A tryptophan on a strand of the ribosomal silencing factor RsfS was the most distinctive residue of this site, lying just past a loop of glycines and small hydrophobic residues. The binder was an antibody Fv. All structures and outcomes here were computational predictions, and none was measured experimentally.

Target: MNQRLDVIVDAMQDIKAKNIVKIDLRKLTDRPTDFFVVCEGESVTQVASIADNIQMRLKRELSEHPKSVNGGLVAKWVCLDYFDTIIHVFYPETRAFYELEDLWSDGEFTTYEDV

Starting Fv: VH: EVQLVESGGGLVQPGGSLRLSCAASGFTFSSSWMNWVRQAPGKGLEWVGEILNITFGYTTHYAESVKGRFTISRDDSKNSLYLQMNSLKTEDTAVYYCARKNVGVYYDDDYDYSFDPWGQGTTVTVSS VL: DIVMTQTPLSLSVTPGQPASISCKSSQSLQFSNGKSFLNWVLQKPGQSPQRLIYEASNRASGVPDRFSGSGSGTDFTLKISRVEAEDVGVYYCMQFLNGITFGQGTKLEIK

Predicted starting complex, target first:
């Protein structure tokens, strides 16, 4: 578990993802999953590259494959569903528009440094 | 057969509350983004709000005219969509439709990006 | 918000004649995969809206081939090659790329 989350964050940092946040939802009874890991890319191309790198790293290092990969607003918000962890890669305007973090503000937040 | 059926409409006084339901069948409700759209008498279609699926964190978004007064929720185990309407105004008088939005699979170019079906609608009348 | 503008708002057509409805968006509706997030919806008198055209140009199941959609980017057109009495109603374009917004509607009537 901690190993998967560490690989995800490192893979985001590899592609210079910004504003990386983990939300631990395990204490919430109506939770959609156990963890959200959220970040943003500054272009549609970077959003795609971050999502691709996460998948490649999880496959190569941990032999993990997503349950699904979904595009909300088609490449402005990519969701990688890894069962107990859902990874959200946003374009910045889309992140501000939908306010995912505010909706789940009762979770436990961890912020990570931009690299 | 893909179907959406709204219920719960009625007559209510200004300042009152009402809860609408939308029952879904014939598709994977839990994977869809769901929407409420309304139509005031003699007027065009107006989007009310949207609730995303579980993968997208059940996020919601509302038209400015209803923000803070209306709340969309869903129960995937019952294939049901809800609209809680509070502090109702005469301007909220309309037929309310639920509608499905299919989201794309990021890497599948053949996926049908569609906004259908629509329900038959349920009428809300807000008057003194 | 993406603003959708339809013209004309009303259309009176002799049966058997063509009809054309224009829809313009304030922002491109085309995604990087080439698909346009634009539907045409028909609301017949006394009925709920029903999808007519999806992805700007694809006819929904059961829609006659006299209906065609075209356009990309910000400019879209719905054409009916030969209007029939059953085509009466209000036609809406709508976008669902970023939020959801509708055109004002075009009421089609038979002369």
């Amino acid at each position: 578990m901690n190993q998967r989350l560490d690989v995800i964050v490192d893979a985001m940092q590899d592609i210079k993802a910004k504003n990386i946040v983990k939300i631990d939802l395990r204490k919430l009874t109506d939770r959609p999953t156990d963890f959200f890991v959220v970040c943003e890319g500054e272009s549609v191309t970077q959003v795609a590259s971050i999502a691709d790198n996460i998948q490649m790293r999880l496959k190569r290092e941990l032999s993990e494959h997503p349950k699904s990969v979904n595009g909300g607003l088609v490449a402005k918000w990519v969701c990688l569903d890894y069962f107990d962890t859902i990874i959200h890669v946003f374009y910045p305007e889309t992140r501000a528009f939908y306010e995912l973090e505010d909706l789940w503000s009762d979770g436990e937040f961890t912020t990570y440094e931009d690299v | 057969e893909v179907q959406l059926v709204e219920s719960g409409g009625g007559l209510v006084q200004p300042g009152g509350s009402l809860r609408l339901s939308c029952a879904a069948s014939g598709f994977t409700f839990s994977s869809s983004w769901m929407n409420w759209v309304r139509q005031a008498p003699g007027k065009g279609l107006e989007w009310v709000g949207e609730i995303l699926n579980i993968t997208f964190g059940y996020t919601t978004h509302y038209a400015e005219s209803v923000k803070g007064r209306f709340t969309i929720s869903r129960d995937d185990s019952k294939n049901s969509l809800y609209l809680q309407m509070n502090s109702l105004k005469t301007e909220d008088t309309a037929v309310y439709y639920c509608a499905r939005k299919n989201v794309g699979v990021y890497y599948d170019d053949d996926y049908d990006y569609s906004f259908d079906p629509w329900g038959q609608g349920t009428t809300v009348t807000v008057s003194s | 918000d993406i603003v959708m503008t339809q013209t004309p708002l009303s259309l009176s057509v002799t049966p058997g004649q063509p009809a054309s409805i224009s829809c313009k968006s304030s922002q491109s509706l085309q995604f990087s995969n080439g698909k346009s997030f634009l539907n045409w919806v028909l609301q017949k008198p006394g009925q709920s809206p029903q999808r007519l055209i999806y992805e700007a140009s694809n006819r929904a199941s059961g829609v006659p081939d006299r209906f065609s959609g075209s356009g990309s980017g910000t400019d879209f057109t719905l054409k009916i090659s030969r209007v029939e009495a059953e085509d009466v109603g209000v036609y809406y374009c709508m976008q669902f790329l970023n939020g959801i917004t509708f055109g004002q509607g075009t009421k089609l009537e038979i002369k």

HC and LC mark the binder's heavy and light chains, each numbered sequentially rather than by an antibody scheme. At the start, CDR-H2 covered that tryptophan, target Trp77, while CDR-H3 and CDR-L1 met the neighboring loop.

## Design 1: HC F56K/Y107W

HC F56K/Y107W ranked far worse than the start, which remained the current lead. HC Phe56 had rested against target Asn70, Gly72, Trp77 and Cys79, while HC Tyr107 hydrogen-bonded to target Asp52 and Gln55. The variant could not be placed reliably, but lysine plausibly brought charge onto a largely nonpolar patch, and tryptophan lacked tyrosine's hydroxyl.

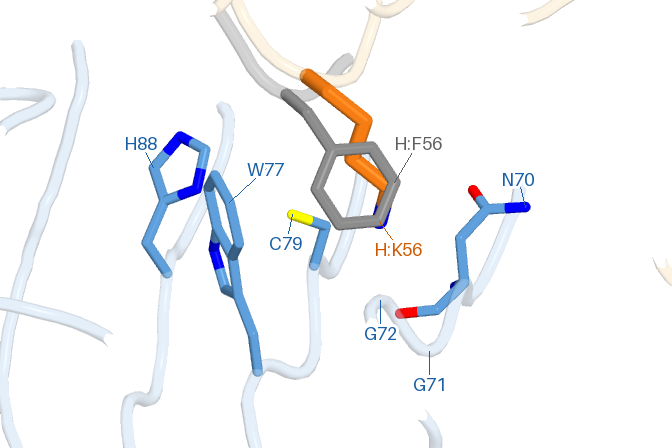
HC F56K laid onto the earlier pose, with the old side chain gray, the new one orange, and target residues including Asn70, Trp77 and Cys79 blue. Throughout, dashed lines are the polar contacts of just the one model drawn; the description keeps to bonds found in a majority of the models.

## Design 2: HC T55S/LC N33D

The calculation disfavored HC T55S/LC N33D. HC Thr55 had touched target Cys79, and LC Asn33 had only grazed target Val74. Serine may have given up a useful methyl group, or aspartate may have suited its hydrophobic neighbor poorly. No trustworthy pose emerged to settle it.

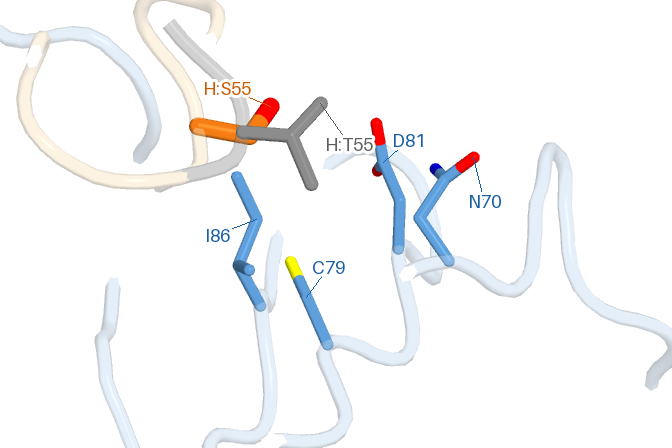
HC T55S near target Asn70, Cys79, Asp81 and Ile86.

## Design 3: HC G57Y/Y107F

HC G57Y/Y107F ranked worse than the start. The HC Gly57 backbone had hydrogen-bonded to target Trp104, an approach that a bulky ring could disturb. Phenylalanine at HC 107 had no hydroxyl to offer target Asp52 and Gln55. With the new pose uncertain, both explanations remained inferences.

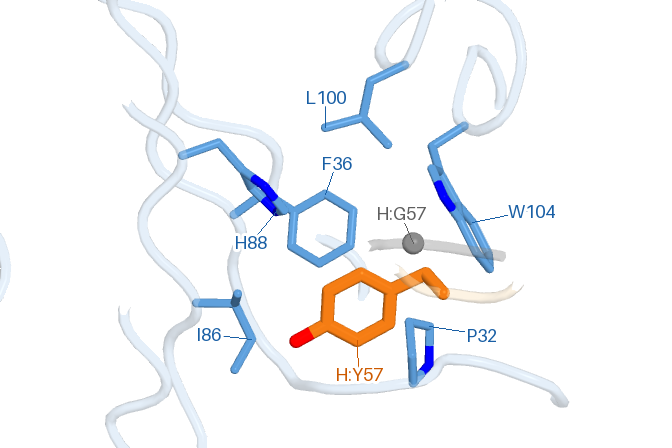
HC G57Y among target Pro32, Phe36, Leu100 and Trp104.

## Design 4: HC T59W/Y106L

Combining HC T59W/Y106L gave a worse ranking. HC Thr59 had leaned on target Leu100 and Leu103, and HC Tyr106 had spread across target Ala48, Val69, Gly71, Ala75 and Val78. Leucine probably could not cover that breadth, and tryptophan may have been too large, though the model gave no dependable placement.

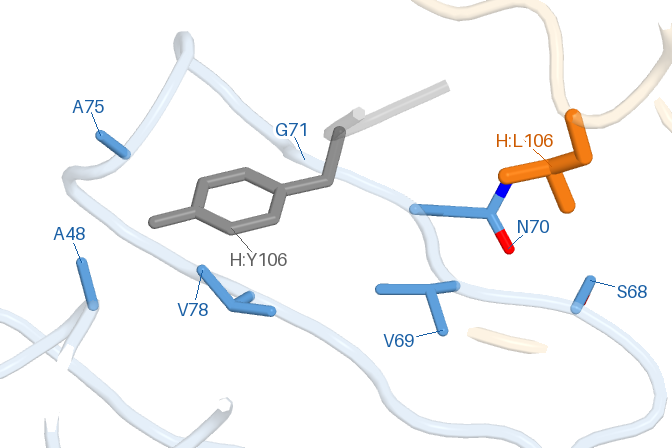
HC Y106L overlaid on the earlier pose, with target Ala48, Val69, Ala75 and Val78.

## Design 5: HC G57N/LC F31Y

HC G57N/LC F31Y was disfavored by the calculation. It replaced the glycine bonded to target Trp104 and added a hydroxyl to a ring lying against target Val74. Reduced backbone freedom or misplaced polarity could have been responsible, but the new contacts were unresolved.

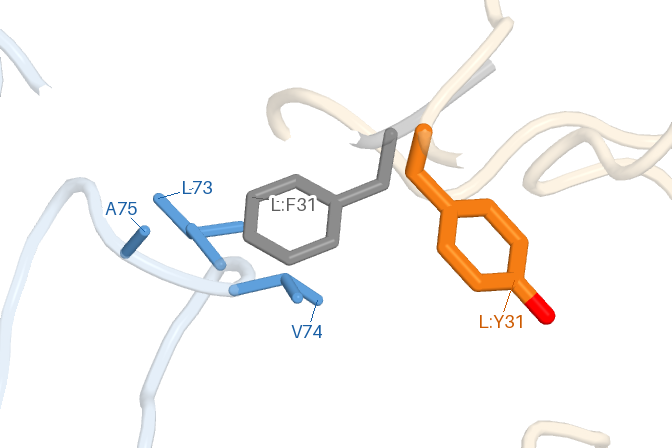
LC F31Y superimposed on the earlier pose, beside target Leu73, Val74 and Ala75.

## Design 6: HC F56T/LC N98M

With HC F56T/LC N98M, the design ranked worse, leaving the start as the current lead. Threonine was probably too small to replace the ring against target Trp77 and Cys79. LC Asn98 had scarcely reached target Phe97, and without a reliable pose, methionine's contribution was unknown.

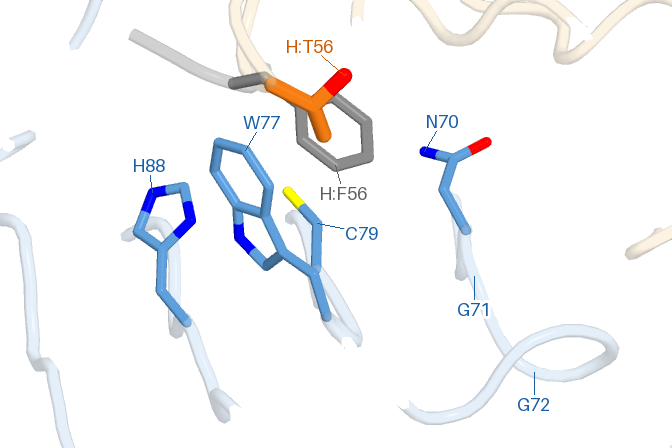
HC F56T facing target Asn70, Gly72, Trp77 and Cys79.

## Design 7: LC L97D/N98L

LC L97D/N98L ranked far better and became the current lead, with both changes carried forward. LC Leu97 had made no consistent target contact, whereas aspartate formed a salt bridge with target Lys76. LC Leu98 turned a marginal touch on target Phe97 into packing against both Phe97 and Glu93. Meanwhile, HC Thr59 shifted from target Leu100 and Leu103 to Tyr98.

An acid facing a lysine and a hydrophobic side chain facing a ring both made chemical sense, but their contributions could not be separated.

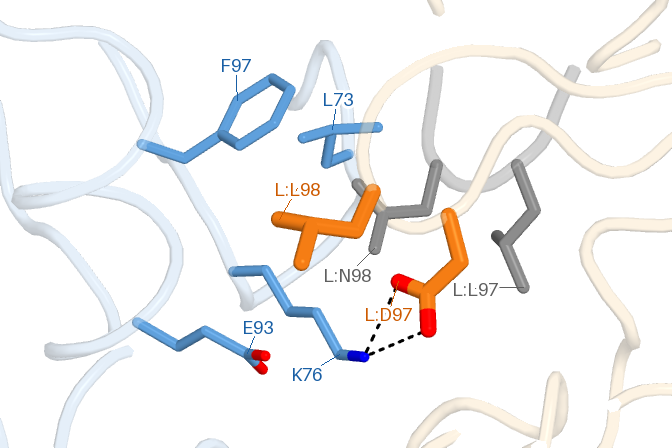
LC L97D/N98L with target Leu73, Lys76, Glu93 and Phe97.

## Design 8: LC S32L/F37D

Against design 7, LC S32L/F37D was disfavored. Leucine met target Val44 just as serine had. LC Phe37 had covered target Leu73 and Val74, but aspartate held no lasting contact. Losing that hydrophobic cover seemed the likelier cost, despite a new contact between HC His61 and target Tyr98.

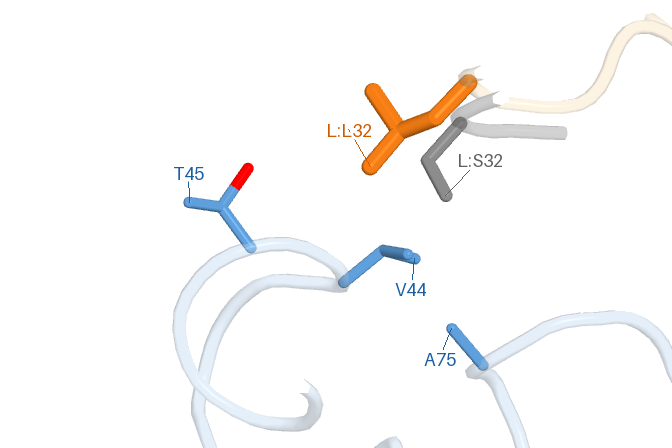
LC S32L near target Val44, Thr45 and Ala75.

## Design 9: HC F56H/Y113F

The calculation strongly disfavored HC F56H/Y113F. Histidine offered a smaller, more polar ring to the patch around target Trp77, and HC Tyr113, which had lain against target Val74, lost its hydroxyl. The pose was uncertain. Lysine, threonine and histidine at HC 56 had all accompanied losses, suggesting a preference for phenylalanine, although each came with a second change.

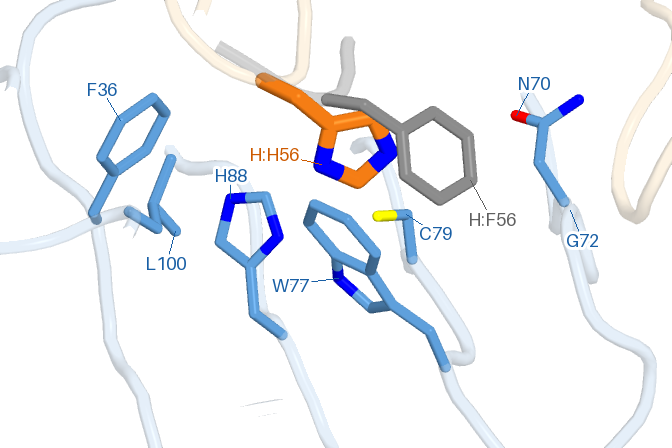
HC F56H laid onto the earlier pose, among target Asn70, Trp77, Cys79 and His88.

## Design 10: HC Y58V/LC D97E

HC Y58V/LC D97E ranked worse than the current lead. Glutamate kept the salt bridge to target Lys76, and valine brushed target Leu103 as lightly as tyrosine had. The contacts did not explain the drop.

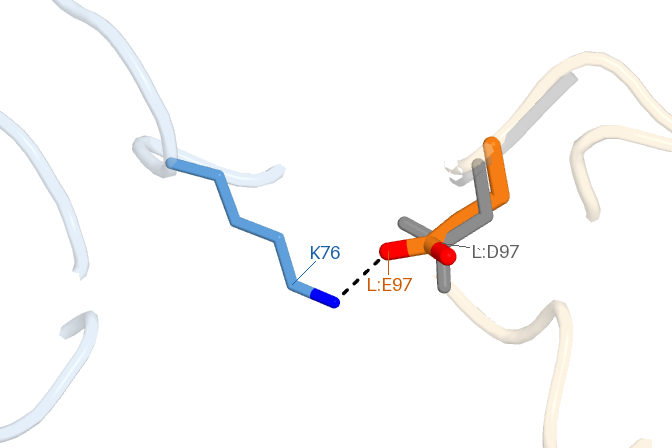
LC D97E beside target Lys76.

## Design 11: HC G57Y/T59A

A far worse ranking followed HC G57Y/T59A. The new tyrosine lay against target Pro32 and Trp104, but the backbone hydrogen bond to Trp104 was gone. Alanine gave up threonine's contact with target Tyr98 and only skimmed Leu103.

Elsewhere, HC Ile54 lost target Pro32 and HC Tyr107 lost its bond to target Gln55, while HC Glu50 gained a bond to target Tyr98 and HC Thr55 reached target Asn70. This suggested that the added bulk had displaced useful interactions, though the alanine could also have mattered.

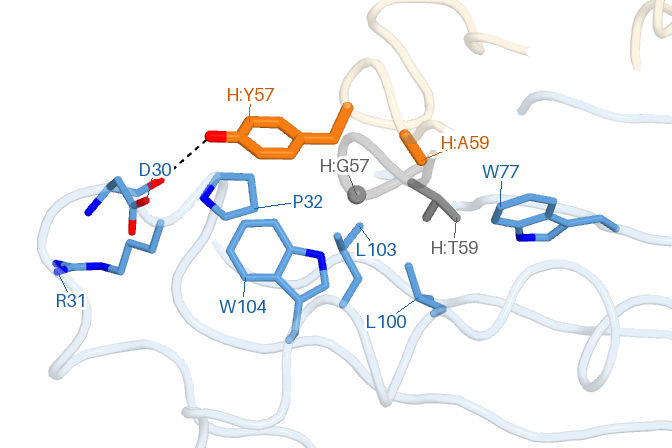
HC G57Y/T59A with target Pro32, Trp77, Leu103 and Trp104.

## Design 12: HC Y58G/LC D97R

HC Y58G/LC D97R was heavily disfavored, so design 7 stayed the current lead. Arginine found a salt bridge with target Glu93 and a backbone hydrogen bond to Lys76, but put positive charge beside that lysine, probably replacing attraction with repulsion. LC Phe31 moved from target Val74 to Tyr91, and HC Phe56 and Thr59 picked up target Gly71 and Leu100, respectively. Glycine at HC 58 kept a faint contact with target Leu103 but may have loosened CDR-H2.

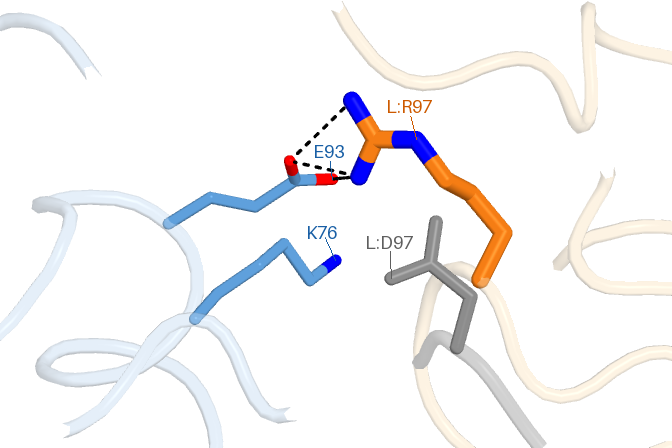
LC D97R with target Lys76 and Glu93.

## Design 13: HC E50L/Y113E

The calculation favored HC E50L/Y113E, making it the current lead. HC Glu50 had hardly met target Tyr98, whereas leucine settled against it. At HC 113, glutamate surrendered the contact with target Val74 and merely grazed Gly72.

HC Trp33 gained contact with target Leu73, HC Tyr107 with target Gln55, and LC Asp97 formed a backbone hydrogen bond to target Tyr98, which HC Leu52 no longer touched. A nonpolar residue beside that ring plausibly outweighed the lost packing, but neither change was tested alone.

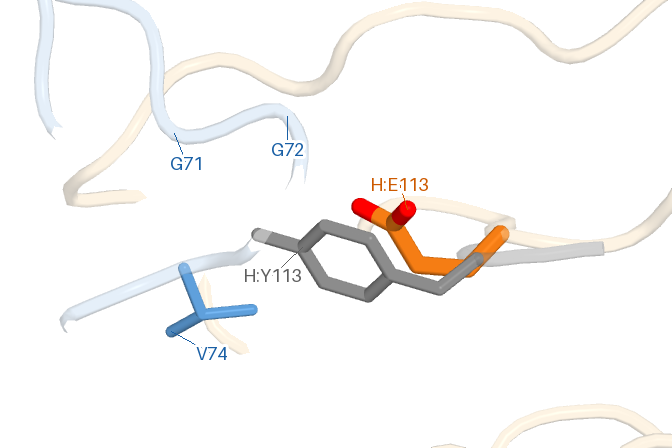
HC Y113E near target Gly71, Gly72 and Val74.

## Design 14: HC V105D/E113Y

HC V105D/E113Y ranked better than design 13 and took over as the current lead. The restored tyrosine again covered target Val74 and also hydrogen-bonded to the backbone of target Gly71. Aspartate at HC 105, like valine, only brushed target Val69. The contacts pointed toward the tyrosine, without excluding a contribution from the aspartate.

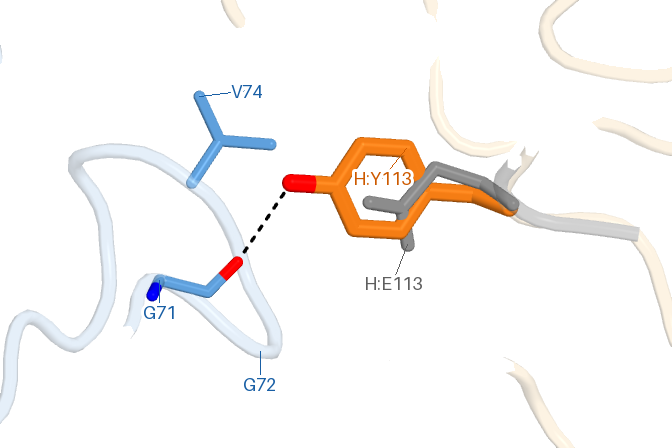
HC E113Y beside target Gly71, Gly72 and Val74.

## What the predictions favored

Design 14 was the overall best and ranked far better than the start, with a confidently predicted interface. It carried HC E50L/V105D and LC L97D/N98L.

Final Fv: VH: EVQLVESGGGLVQPGGSLRLSCAASGFTFSSSWMNWVRQAPGKGLEWVGLILNITFGYTTHYAESVKGRFTISRDDSKNSLYLQMNSLKTEDTAVYYCARKNVGDYYDDDYDYSFDPWGQGTTVTVSS VL: DIVMTQTPLSLSVTPGQPASISCKSSQSLQFSNGKSFLNWVLQKPGQSPQRLIYEASNRASGVPDRFSGSGSGTDFTLKISRVEAEDVGVYYCMQFDLGITFGQGTKLEIK

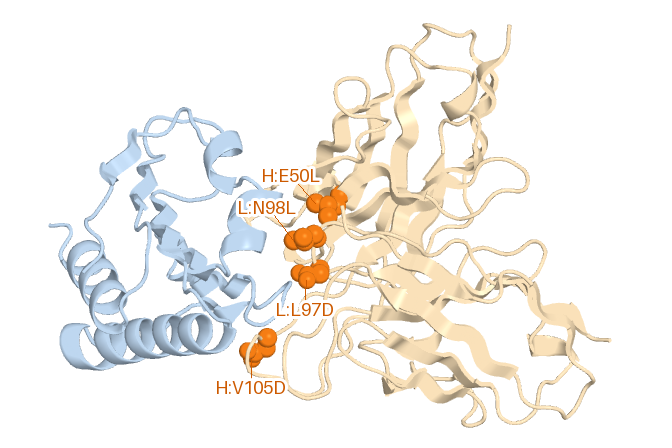
The whole final complex, with the target pale blue, the binder pale orange, and side chains differing from the start as orange spheres.

The predictions favored aromatic cover on the target's nonpolar surfaces: HC Phe56 on Trp77 and Cys79, HC Tyr106 across Val69, Ala75 and Val78, and HC Tyr113 with LC Phe31 and Phe37 around Val74. The best design also kept HC Tyr107 bonded to target Asp52 and Gln55, and the backbones of HC Gly57 and Gly104 bonded to target Trp104 and Gly71, respectively. It set a short acid at LC 97 against target Lys76 and a leucine at LC 98 against target Phe97. Leucine at HC 50 was less clearly supported, since its packing against target Tyr98 was not among the final contacts.

Because changes came in pairs, the warnings were inferences too. The rankings argued against a side chain at HC 57, smaller or more polar replacements for HC Phe56 and LC Phe37, loss of the HC Tyr107 hydroxyl, and positive charge beside target Lys76.